Designing an antibody against Rap1a

The target is a Rap1a immunity protein domain-containing protein from Pseudomonadota, and the sequence may cover just one domain of it.

Target sequence: MKQVIGAATGLLISCSLVIAQEPPPHPILTKEQFLSYSAGAIVAGMYCEKLELNGDFFAGYEYGTGISPSLDPYFRSEMKRLEKEAKGDLKSYCSLARLMFYKANKPKPLVAPLLIDKP

The binder is an antibody Fv, numbered sequentially along each of its heavy and light chains.

Starting design: VH: QVQLVQSGAEVKKPGASVKVSCKASGYTFAYYYISWVRQAPGQGLEWMGWINTHSGNTNYAQKLQGRVTMTTDTSTSTAYMELRSLRSDDTAVYYCARIFSMSLPFLDLWGRGTLVTVSS VL: DIQMTQSPSSVSASVGDRVTITCRASQGDNFMLAWYQQKPGKAPKLLIYAASRLASGVPSRFSGSGSGTDFTLTISSLQPEDFATYYCQQEYNGVLTFGGGTKVEIK

The predicted pose of the binder on its target:
């Protein structure tokens, strides 16, 4: 594997916990994991080429879970941590974020369809 | 069409109240917060507060605490902002706007604005 | 409360000029910065979100950059339709805060 995982290490913590299109809070997924995944996808949408945020999923997901990430200071700290990781090794970060969040992945993204193709 | 349609202009006297409506169409109203923003003539944008259209929970700008009430009617996909004890410096255009998401709290859809004039 | 310092308050420029507007937040670690364009008599329009992402339909001559406390909106080659007032905005703990605005005027 040519990609160094260092910059994307924070995204790997819960890769084994695959969440479908409407991931509610579950016993195996903490609120913090949900906030971290949301932050991770947003950072990928900020820095990764050809990827855009799936806004409809964010709004529906927040509605379904009742979680409002911007009201939680953990979300803000995760945004900061993950931006630093992305800037440290963008290629590895974007490859992992695509695996985890890209809607058109077959059969599905590993976590949730938080990213789509940029038009 | 995805849009926010606001009620018409109003003229009020000091001490009165005003209630501005904002009807959403073309999207799932309950999924998005609505924010209210006002702009006095020749001045910048001033955030007034937001409402969670599903729960009814609100967050008001500190300056307006006690004078503002934001509500919704989900059956008509309509948000309301009421400002009480009006003063002449409340003369402004009042906008409603949709918050894109609480993960990305920016205003991606705006109403045309409602002019409220408070005559002194 | 977060304060947003936007500069300059106005700029006179000609078609084709490069225009740069800055916004400084009182809090570091801000990622939720947006830029809005407002023409006279019209509602604001979202230009840029998450500091650097163009909103749908926004021309590529607009760009945003920055992180932490310092953010920049750049118009690479000013067009007649770009004469407007520009606002930055961020969110912190559920509070939305706008910059004071920058009016871009014909020289």
């Amino acid at each position: 594997m040519k990609q160094v995982i260092g910059a994307a290490t924070g995204l790997l913590i819960s890769c084994s916990l695959v969440i479908a299109q409407e991931p509610p809070p579950h016993p195996i997924l903490t609120k913090e994991q949900f906030l971290s995944y949301s932050a991770g996808a947003i950072v990928a949408g900020m820095y990764c080429e050809k990827l855009e945020l799936n806004g409809d999923f964010f709004a529906g997901y927040e509605y379904g879970t009742g979680i409002s990430p911007s009201l939680d200071p953990y979300f803000r700290s995760e945004m900061k941590r993950l931006e630093k990781e992305a800037k440290g090794d963008l290629k590895s970060y974007c490859s992992l974020a695509r695996l985890m969040f890209y809607k058109a992945n077959k059969p599905k993204p590993l976590v949730a369809p938080l990213l789509i193709d940029k038009p | 069409q995805v849009q926010l349609v606001q009620s018409g202009a109003e003229v009020k006297k000091p001490g009165a109240s005003v209630k501005v409506s904002c009807k959403a169409s073309g999207y799932t109203f309950a999924y998005y917060y609505i924010s209210w923003v006002r702009q006095a003539p020749g001045q910048g944008l001033e955030w007034m507060g937001w409402i969670n259209t599903h729960s009814g929970n609100t967050n008001y700008a500190q300056k307006l605490q006690g004078r503002v009430t934001m509500t919704t009617d989900t059956s008509t996909s309509t948000a309301y902002m009421e400002l009480r004890s009006l003063r002449s410096d409340d003369t402004a255009v009042y906008y409603c706007a949709r918050i894109f998401s609480m993960s990305l709290p920016f205003l991606d859809l705006w109403g045309r604005g409602t002019l409220v004039t408070v005559s002194s | 409360d977060i304060q947003m310092t936007q500069s300059p308050s106005s700029v006179s420029a000609s078609v084709g000029d490069r225009v740069t507007i800055t916004c400084r937040a009182s809090q570091g670690d801000n990622f939720m910065l947006a830029w809005y364009q407002q023409k006279p008599g019209k509602a604001p329009k979202l230009l840029i979100y998450a500091a650097s992402r163009l909103a749908s339909g926004v021309p590529s001559r607009f760009s945003g950059s920055g992180s932490g406390t310092d953010f920049t909106l750049t118009i690479s080659s000013l067009q007649p339709e770009d004469f407007a007032t520009y606002y930055c905005q961020q969110e912190y703990n559920g509070v939305l805060t706008f910059g004071g605005g920058t009016k871009v005027e014909i020289k």

The target's site is mostly helical, with a short strand from Leu51 to Leu53 and a loop residue at Ser68. It mixes nonpolar side chains, such as Ile42 and Phe58, with charged ones, such as Glu62 and Arg76. All structures and outcomes here are computed, and none has been checked by experiment. Each trial alters the best design so far, called the template.

1. What follows from changing heavy serine 101 to glutamine and light phenylalanine 31 to serine? The serine grazes the target's Phe58 and Glu62, while the phenylalanine rests against its Met46, Met79, Lys80 and Glu83. Predicted affinity falls sharply, and the antibody cannot be placed reliably. Losing a broad nonpolar contact could be responsible, as could crowding by glutamine.

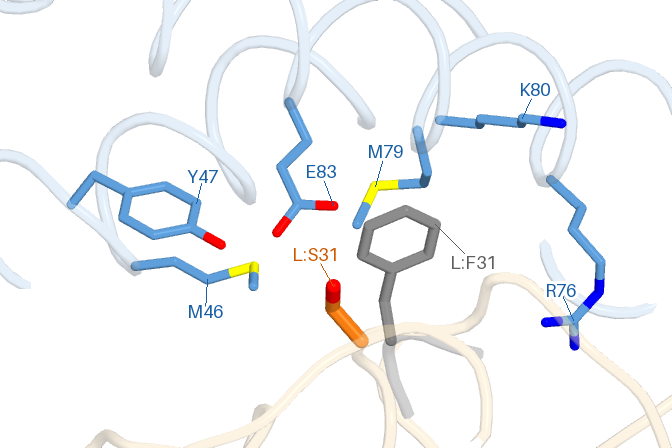
Light phenylalanine 31 to serine is overlaid on the template's pose near target Met46, Met79, Lys80 and Glu83, with the old side chain gray, the new one orange and target residues blue. Only one of the repeated predictions is pictured each time, with dashes for its possible hydrogen bonds; some don't hold up in repeat predictions, and the text doesn't count them.

2. How does heavy proline 105 to aspartate fare? The proline, in the third heavy loop, lies against the target's Ser70. The variant ranks far worse and has no dependable binding geometry. Proline restricts the backbone, so replacing it may loosen the loop.

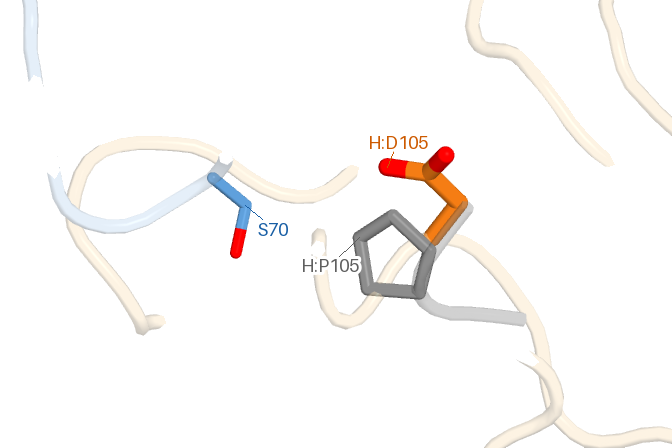
Heavy proline 105 to aspartate is overlaid on the template's pose beside target Ser70.

3. What about heavy phenylalanine 100 to valine with heavy serine 103 to arginine? The phenylalanine covers the target's Gly55, and the serine touches its Phe58 and Pro69 while hydrogen bonding to Glu62. The modelled interface deteriorates badly, leaving the new contacts uncertain. Valine may be too short, or arginine's charge may be hard to bury.

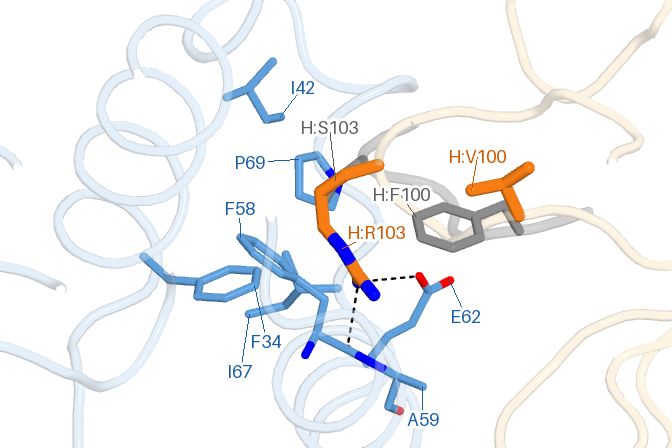
Heavy serine 103 to arginine and phenylalanine 100 to valine appear with target Ile42, Phe58, Ala59 and Glu62.

4. Suppose heavy tyrosine 32 goes to histidine, light glutamate 91 to glycine and light leucine 96 to phenylalanine? The tyrosine contacts the target's Ala59, the glutamate forms a salt bridge with its Arg76, and the leucine has no lasting contact. Predicted affinity rises, and all three substitutions enter the template. Histidine only skims Ala59, and neither new light residue holds the target. Heavy Ser101 gains a hydrogen bond to the target's Glu62, while heavy Tyr31 leaves Ala59 and Gly60. These contacts do not clearly explain the gain, but the salt bridge appears dispensable.

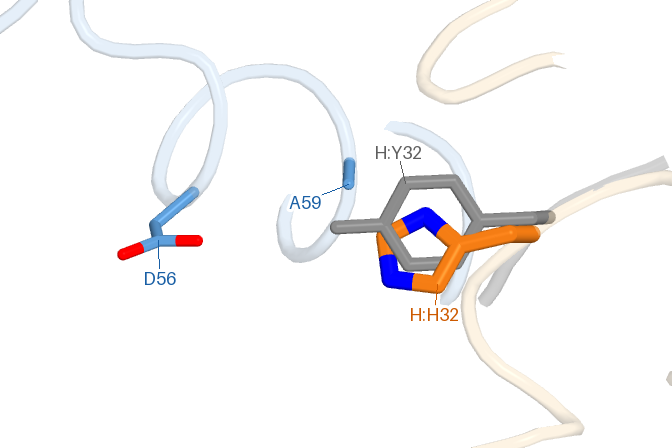
Heavy tyrosine 32 to histidine is shown near target Asp56 and Ala59.

5. What happens with heavy phenylalanine 100 to tryptophan and light tyrosine 92 to valine? The phenylalanine now spans the target's Gly55, Asp56 and Ala59, and the tyrosine leans on its Arg76. The modelled interface improves, so both are carried forward. Tryptophan covers Gly55 and hydrogen bonds to its backbone, while valine keeps the Arg76 contact. Glycine leaves the backbone accessible, which plausibly suits a flat ring with an NH donor, though either substitution could supply the gain.

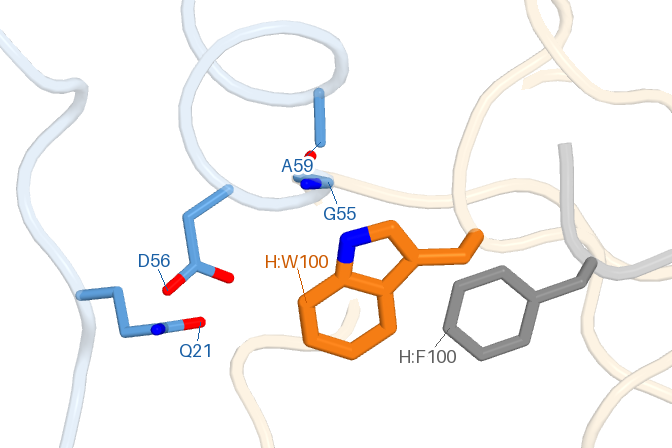
Heavy phenylalanine 100 to tryptophan is drawn with target Gly55, Asp56 and Ala59.

6. Where does heavy serine 103 to tyrosine lead? The serine touches the target's Phe58 and Pro69 and bonds to Glu62 through both backbone and side chain. This substitution is predicted to boost binding and joins the template. Tyrosine gives up those bonds but reaches Ile42 and Leu53 as well as Phe58 and Pro69. Heavy Tyr33 picks up a hydrogen bond to Glu62, and heavy Leu104 loses touch with Leu53. The ring probably fills a nonpolar pocket that serine leaves partly empty.

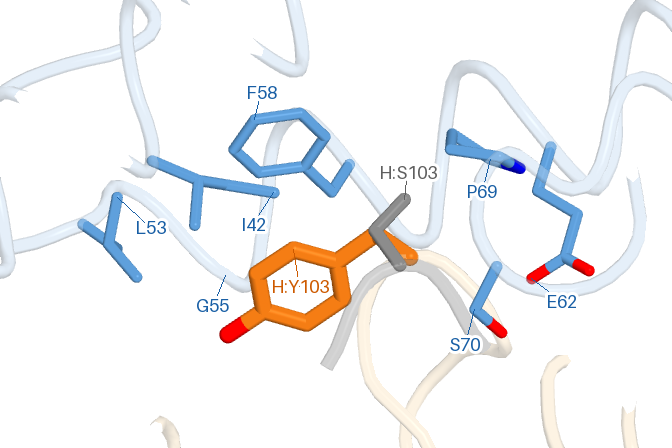
Heavy serine 103 to tyrosine is shown among target Ile42, Leu53, Phe58, Glu62 and Pro69.

7. What does heavy tyrosine 103 to asparagine do? The tyrosine sits among the target's Ile42, Leu53, Phe58 and Pro69. Predicted affinity is much lower. Asparagine hydrogen bonds to Glu62 and the Ser70 backbone but reaches neither Ile42 nor Leu53, and heavy Met102 loses its backbone pairing with Ser70. The new polar bonds apparently cannot make up for the missing ring.

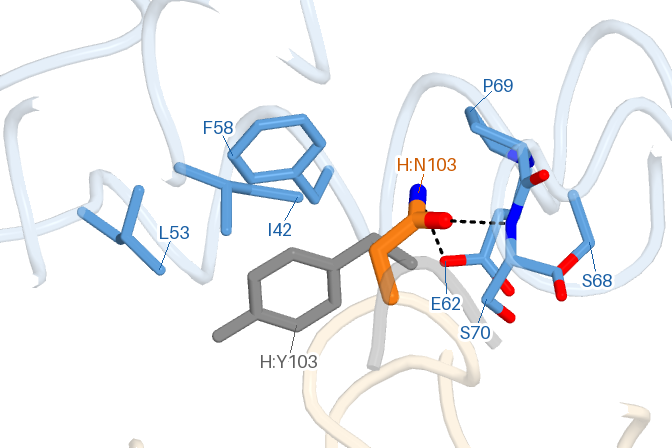
Heavy tyrosine 103 to asparagine appears with target Ile42, Leu53, Phe58, Glu62 and Ser70.

8. How about heavy tryptophan 100 to phenylalanine with heavy tyrosine 103 to serine? The tryptophan bonds to the target's Gly55 backbone and touches Ala59, and the tyrosine occupies the pocket beside Phe58. This variant ranks far worse. Both restored residues resume their earlier contacts, but the Gly55 bond and the ring's reach to Ile42 and Leu53 are gone. That fits the earlier evidence for tyrosine without isolating tryptophan's share.

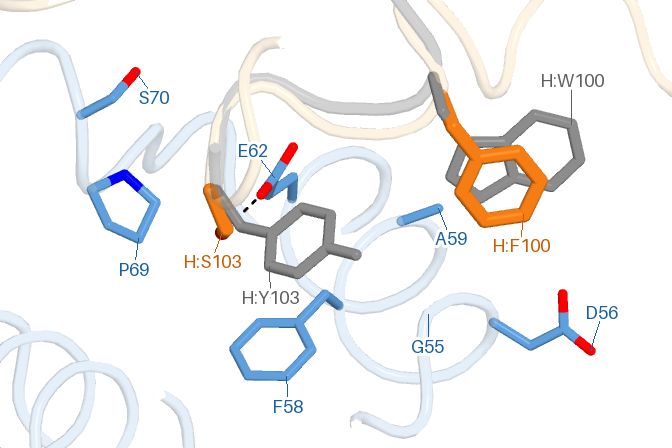
Heavy tyrosine 103 to serine and tryptophan 100 to phenylalanine are drawn near target Gly55, Phe58, Glu62 and Pro69.

9. What comes of heavy proline 105 to tyrosine? The proline still meets the target's Ser70. Predicted affinity falls steeply, with no trustworthy arrangement of the complex. Since aspartate and tyrosine both fare poorly, proline's compact shape or backbone constraint is probably what matters.

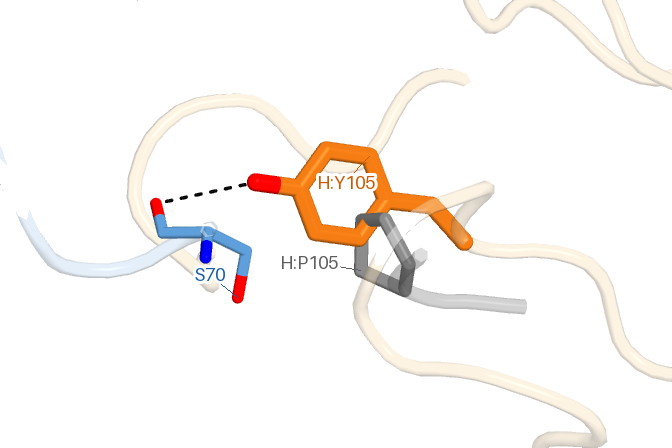
Heavy proline 105 to tyrosine is shown beside target Ser70.

10. And light valine 92 to lysine? The valine rests against the target's Arg76. The change is predicted to diminish binding greatly, and the antibody's position becomes uncertain. Tyrosine and valine are both accommodated here, so repulsion between lysine and the positively charged arginine is a likely cause.

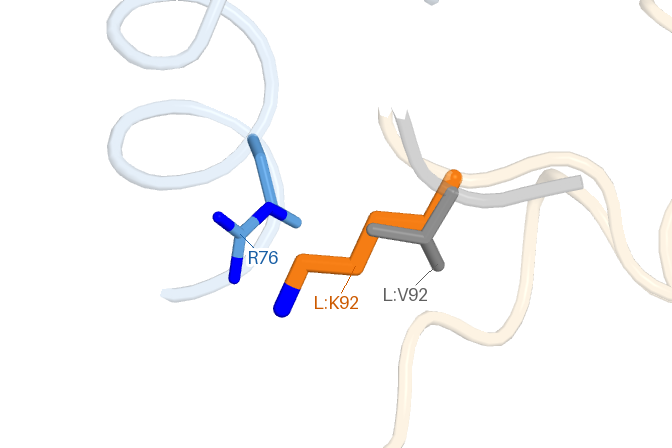
Light valine 92 to lysine is overlaid on the template's pose next to target Arg76.

11. What is the effect of heavy tyrosine 103 to arginine? The ring contacts the target's Ile42, Leu53, Phe58 and Pro69. The modelled interface deteriorates severely, and no new contacts can be trusted. Although the acidic Glu62 is nearby, the pocket seems too nonpolar for a charged group.

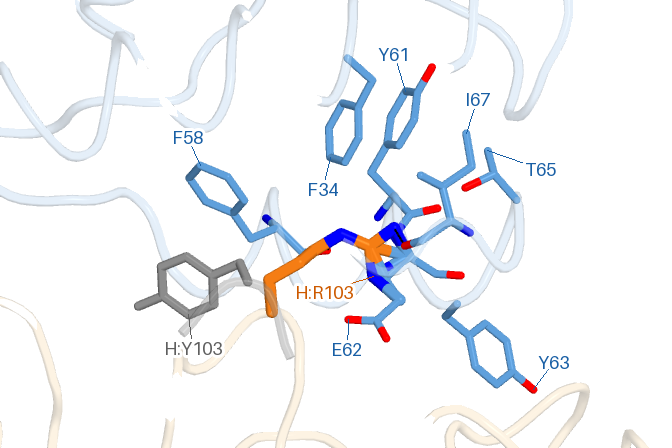
Heavy tyrosine 103 to arginine appears with target Phe58, Tyr61, Glu62 and Tyr63.

12. How does the design respond to heavy tyrosine 33 to isoleucine? This tyrosine lies against the target's Glu62 and hydrogen bonds to both it and Ser68. Predicted affinity is far lower, and the docking is unresolved. Isoleucine has neither the reach nor the hydroxyl for those bonds, which may explain the loss.

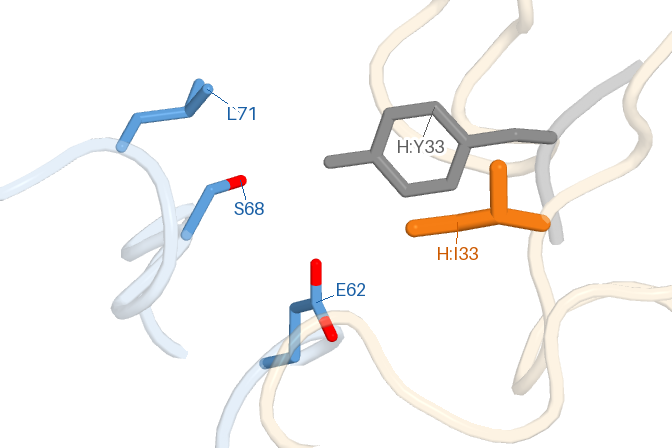
Heavy tyrosine 33 to isoleucine is drawn with target Glu62, Ser68 and Leu71.

13. What if, in the heavy chain, tyrosine 33 goes to asparagine, histidine 54 to phenylalanine and methionine 102 to tyrosine? Tyr33 bonds to the target's Glu62 and Ser68, and His54 touches its Tyr63. Met102 contacts the target's Ser68 and Leu71 while its backbone bonds to Glu62 and Ser70. The combination ranks far worse and yields no credible placement. Asparagine may be too short to replace tyrosine, but the other substitutions could also be responsible.

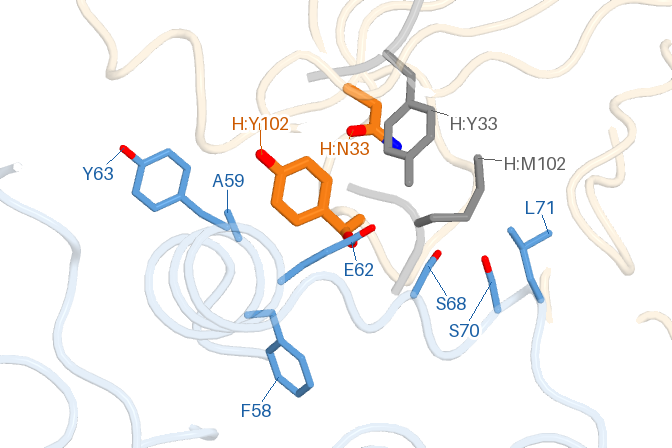
Heavy methionine 102 to tyrosine and tyrosine 33 to asparagine are shown near target Glu62, Tyr63, Ser68, Ser70 and Leu71.

14. What does heavy serine 101 to alanine bring? The serine touches the target's Ala59 and hydrogen bonds to its Glu62. Predicted affinity falls a long way, and the binding geometry is left in doubt. Alanine removes only the hydroxyl, suggesting that this small donor matters. Glutamine, tried earlier in a pair, may be too long to stand in for it.

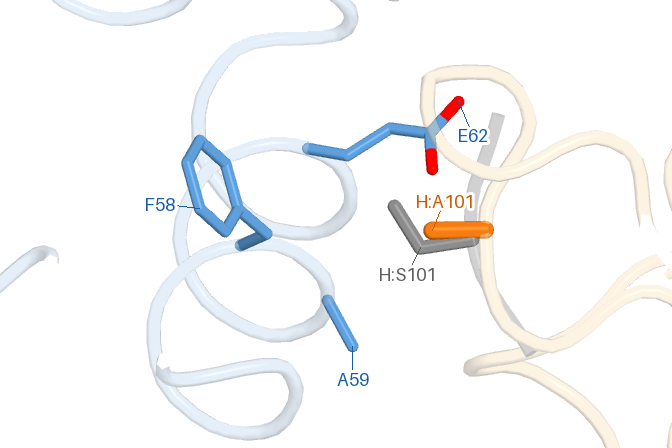
Heavy serine 101 to alanine is overlaid on the template's pose near target Phe58, Ala59 and Glu62.

15. How does heavy tyrosine 103 to arginine fare alongside light arginine 53 to lysine? The tyrosine fills the pocket by the target's Phe58. Light Arg53 bonds to the target's Gly45 and Leu51 backbones and forms a salt bridge with Glu52, close to the like-charged Lys118. The pair is predicted to diminish binding heavily, with no reliable complex. Arginine at heavy 103 does as much alone, so little can be inferred about the lysine.

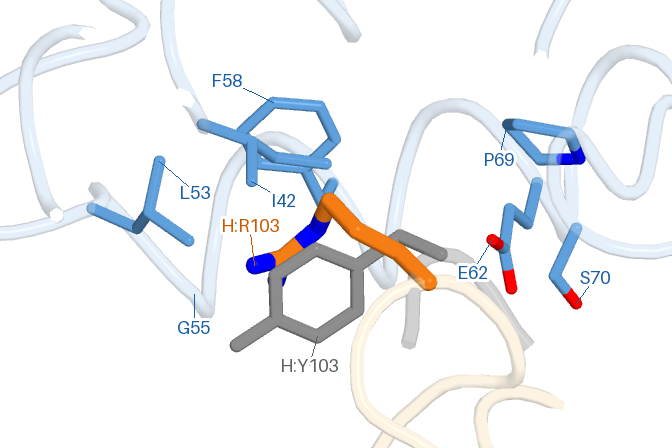
Heavy tyrosine 103 to arginine is drawn among target Ile42, Leu53, Phe58 and Pro69.

16. What about light aspartate 29 to glutamate with light alanine 50 to leucine? The aspartate forms a salt bridge with the target's Lys80, and the alanine just brushes its Met46. Predicted affinity is about the same, so the template stays. Glutamate keeps the salt bridge, and leucine reaches Ile42 and Met46. This region seems to tolerate longer side chains without rewarding them, though opposing effects could cancel.

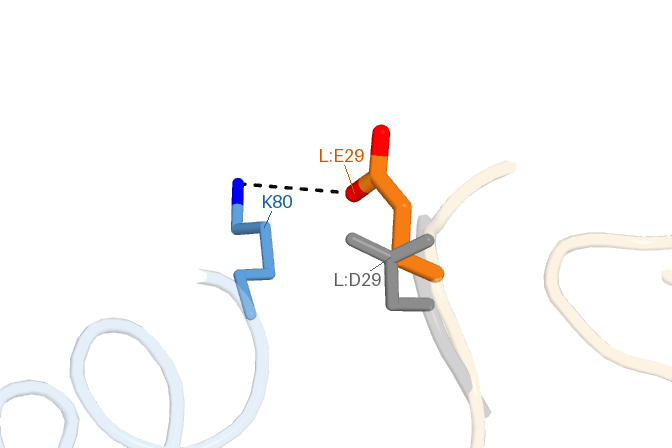
Light aspartate 29 to glutamate is shown beside target Lys80.

17. What results from heavy tryptophan 100 to glycine with heavy tyrosine 103 to serine? The tryptophan covers the target's Gly55 and Ala59, and the tyrosine lies among its Ile42, Leu53, Phe58 and Pro69. The modelled interface deteriorates drastically, and the antibody has no well-defined position. Removing both rings probably strips away much of the loop's contact surface, and glycine may also make it floppier.

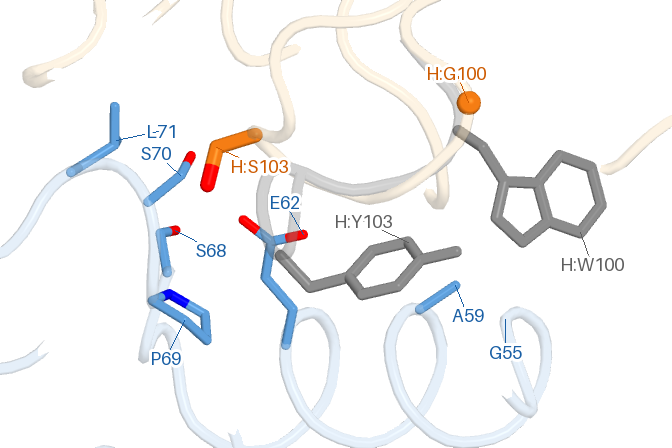
Heavy tyrosine 103 to serine and tryptophan 100 to glycine are overlaid on the template's pose near target Gly55, Ala59, Glu62 and Pro69.

The best design is the template from trial 6, which ranks far better than the start and has a confidently predicted interface. It carries heavy His32, Trp100 and Tyr103, with light Gly91, Val92 and Phe96.

Final design: VH: QVQLVQSGAEVKKPGASVKVSCKASGYTFAYHYISWVRQAPGQGLEWMGWINTHSGNTNYAQKLQGRVTMTTDTSTSTAYMELRSLRSDDTAVYYCARIWSMYLPFLDLWGRGTLVTVSS VL: DIQMTQSPSSVSASVGDRVTITCRASQGDNFMLAWYQQKPGKAPKLLIYAASRLASGVPSRFSGSGSGTDFTLTISSLQPEDFATYYCQQGVNGVFTFGGGTKVEIK

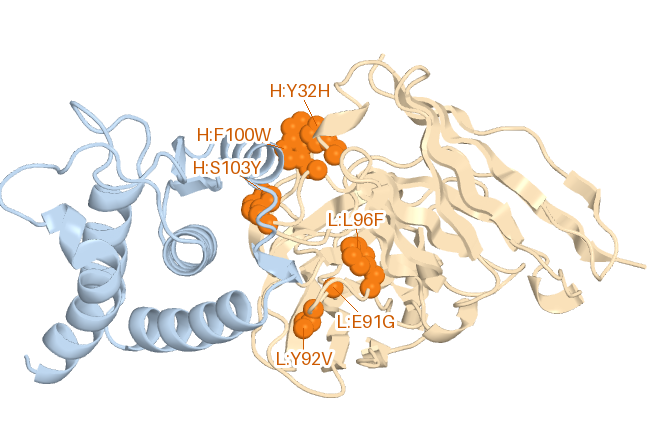
The whole final complex is shown with the target pale blue, the binder pale orange and side chains that differ from the start as orange spheres.

The predictions favor an interface centered on the third heavy loop. Heavy 103 prefers tyrosine in the pocket formed by the target's Ile42, Leu53, Phe58 and Pro69. Tryptophan appears to suit heavy 100 over the target's Gly55, although it is never tested alone. Heavy Ser101 and Tyr33 supply hydroxyls to the target's Glu62, heavy Met102 pairs its backbone with Ser70, and heavy 105 favors proline.

On the light chain, the modelled interface keeps Phe31 against the target's Met46 and Met79, an acid at 29 facing Lys80, Arg53 beside Glu52, and an uncharged residue at 92 next to Arg76. Only the last of these positions is tested singly. The predictions argue against small polar or positively charged residues at heavy 103, removing the hydroxyls that meet Glu62, replacing heavy Pro105, and placing a positive charge beside the target's Arg76.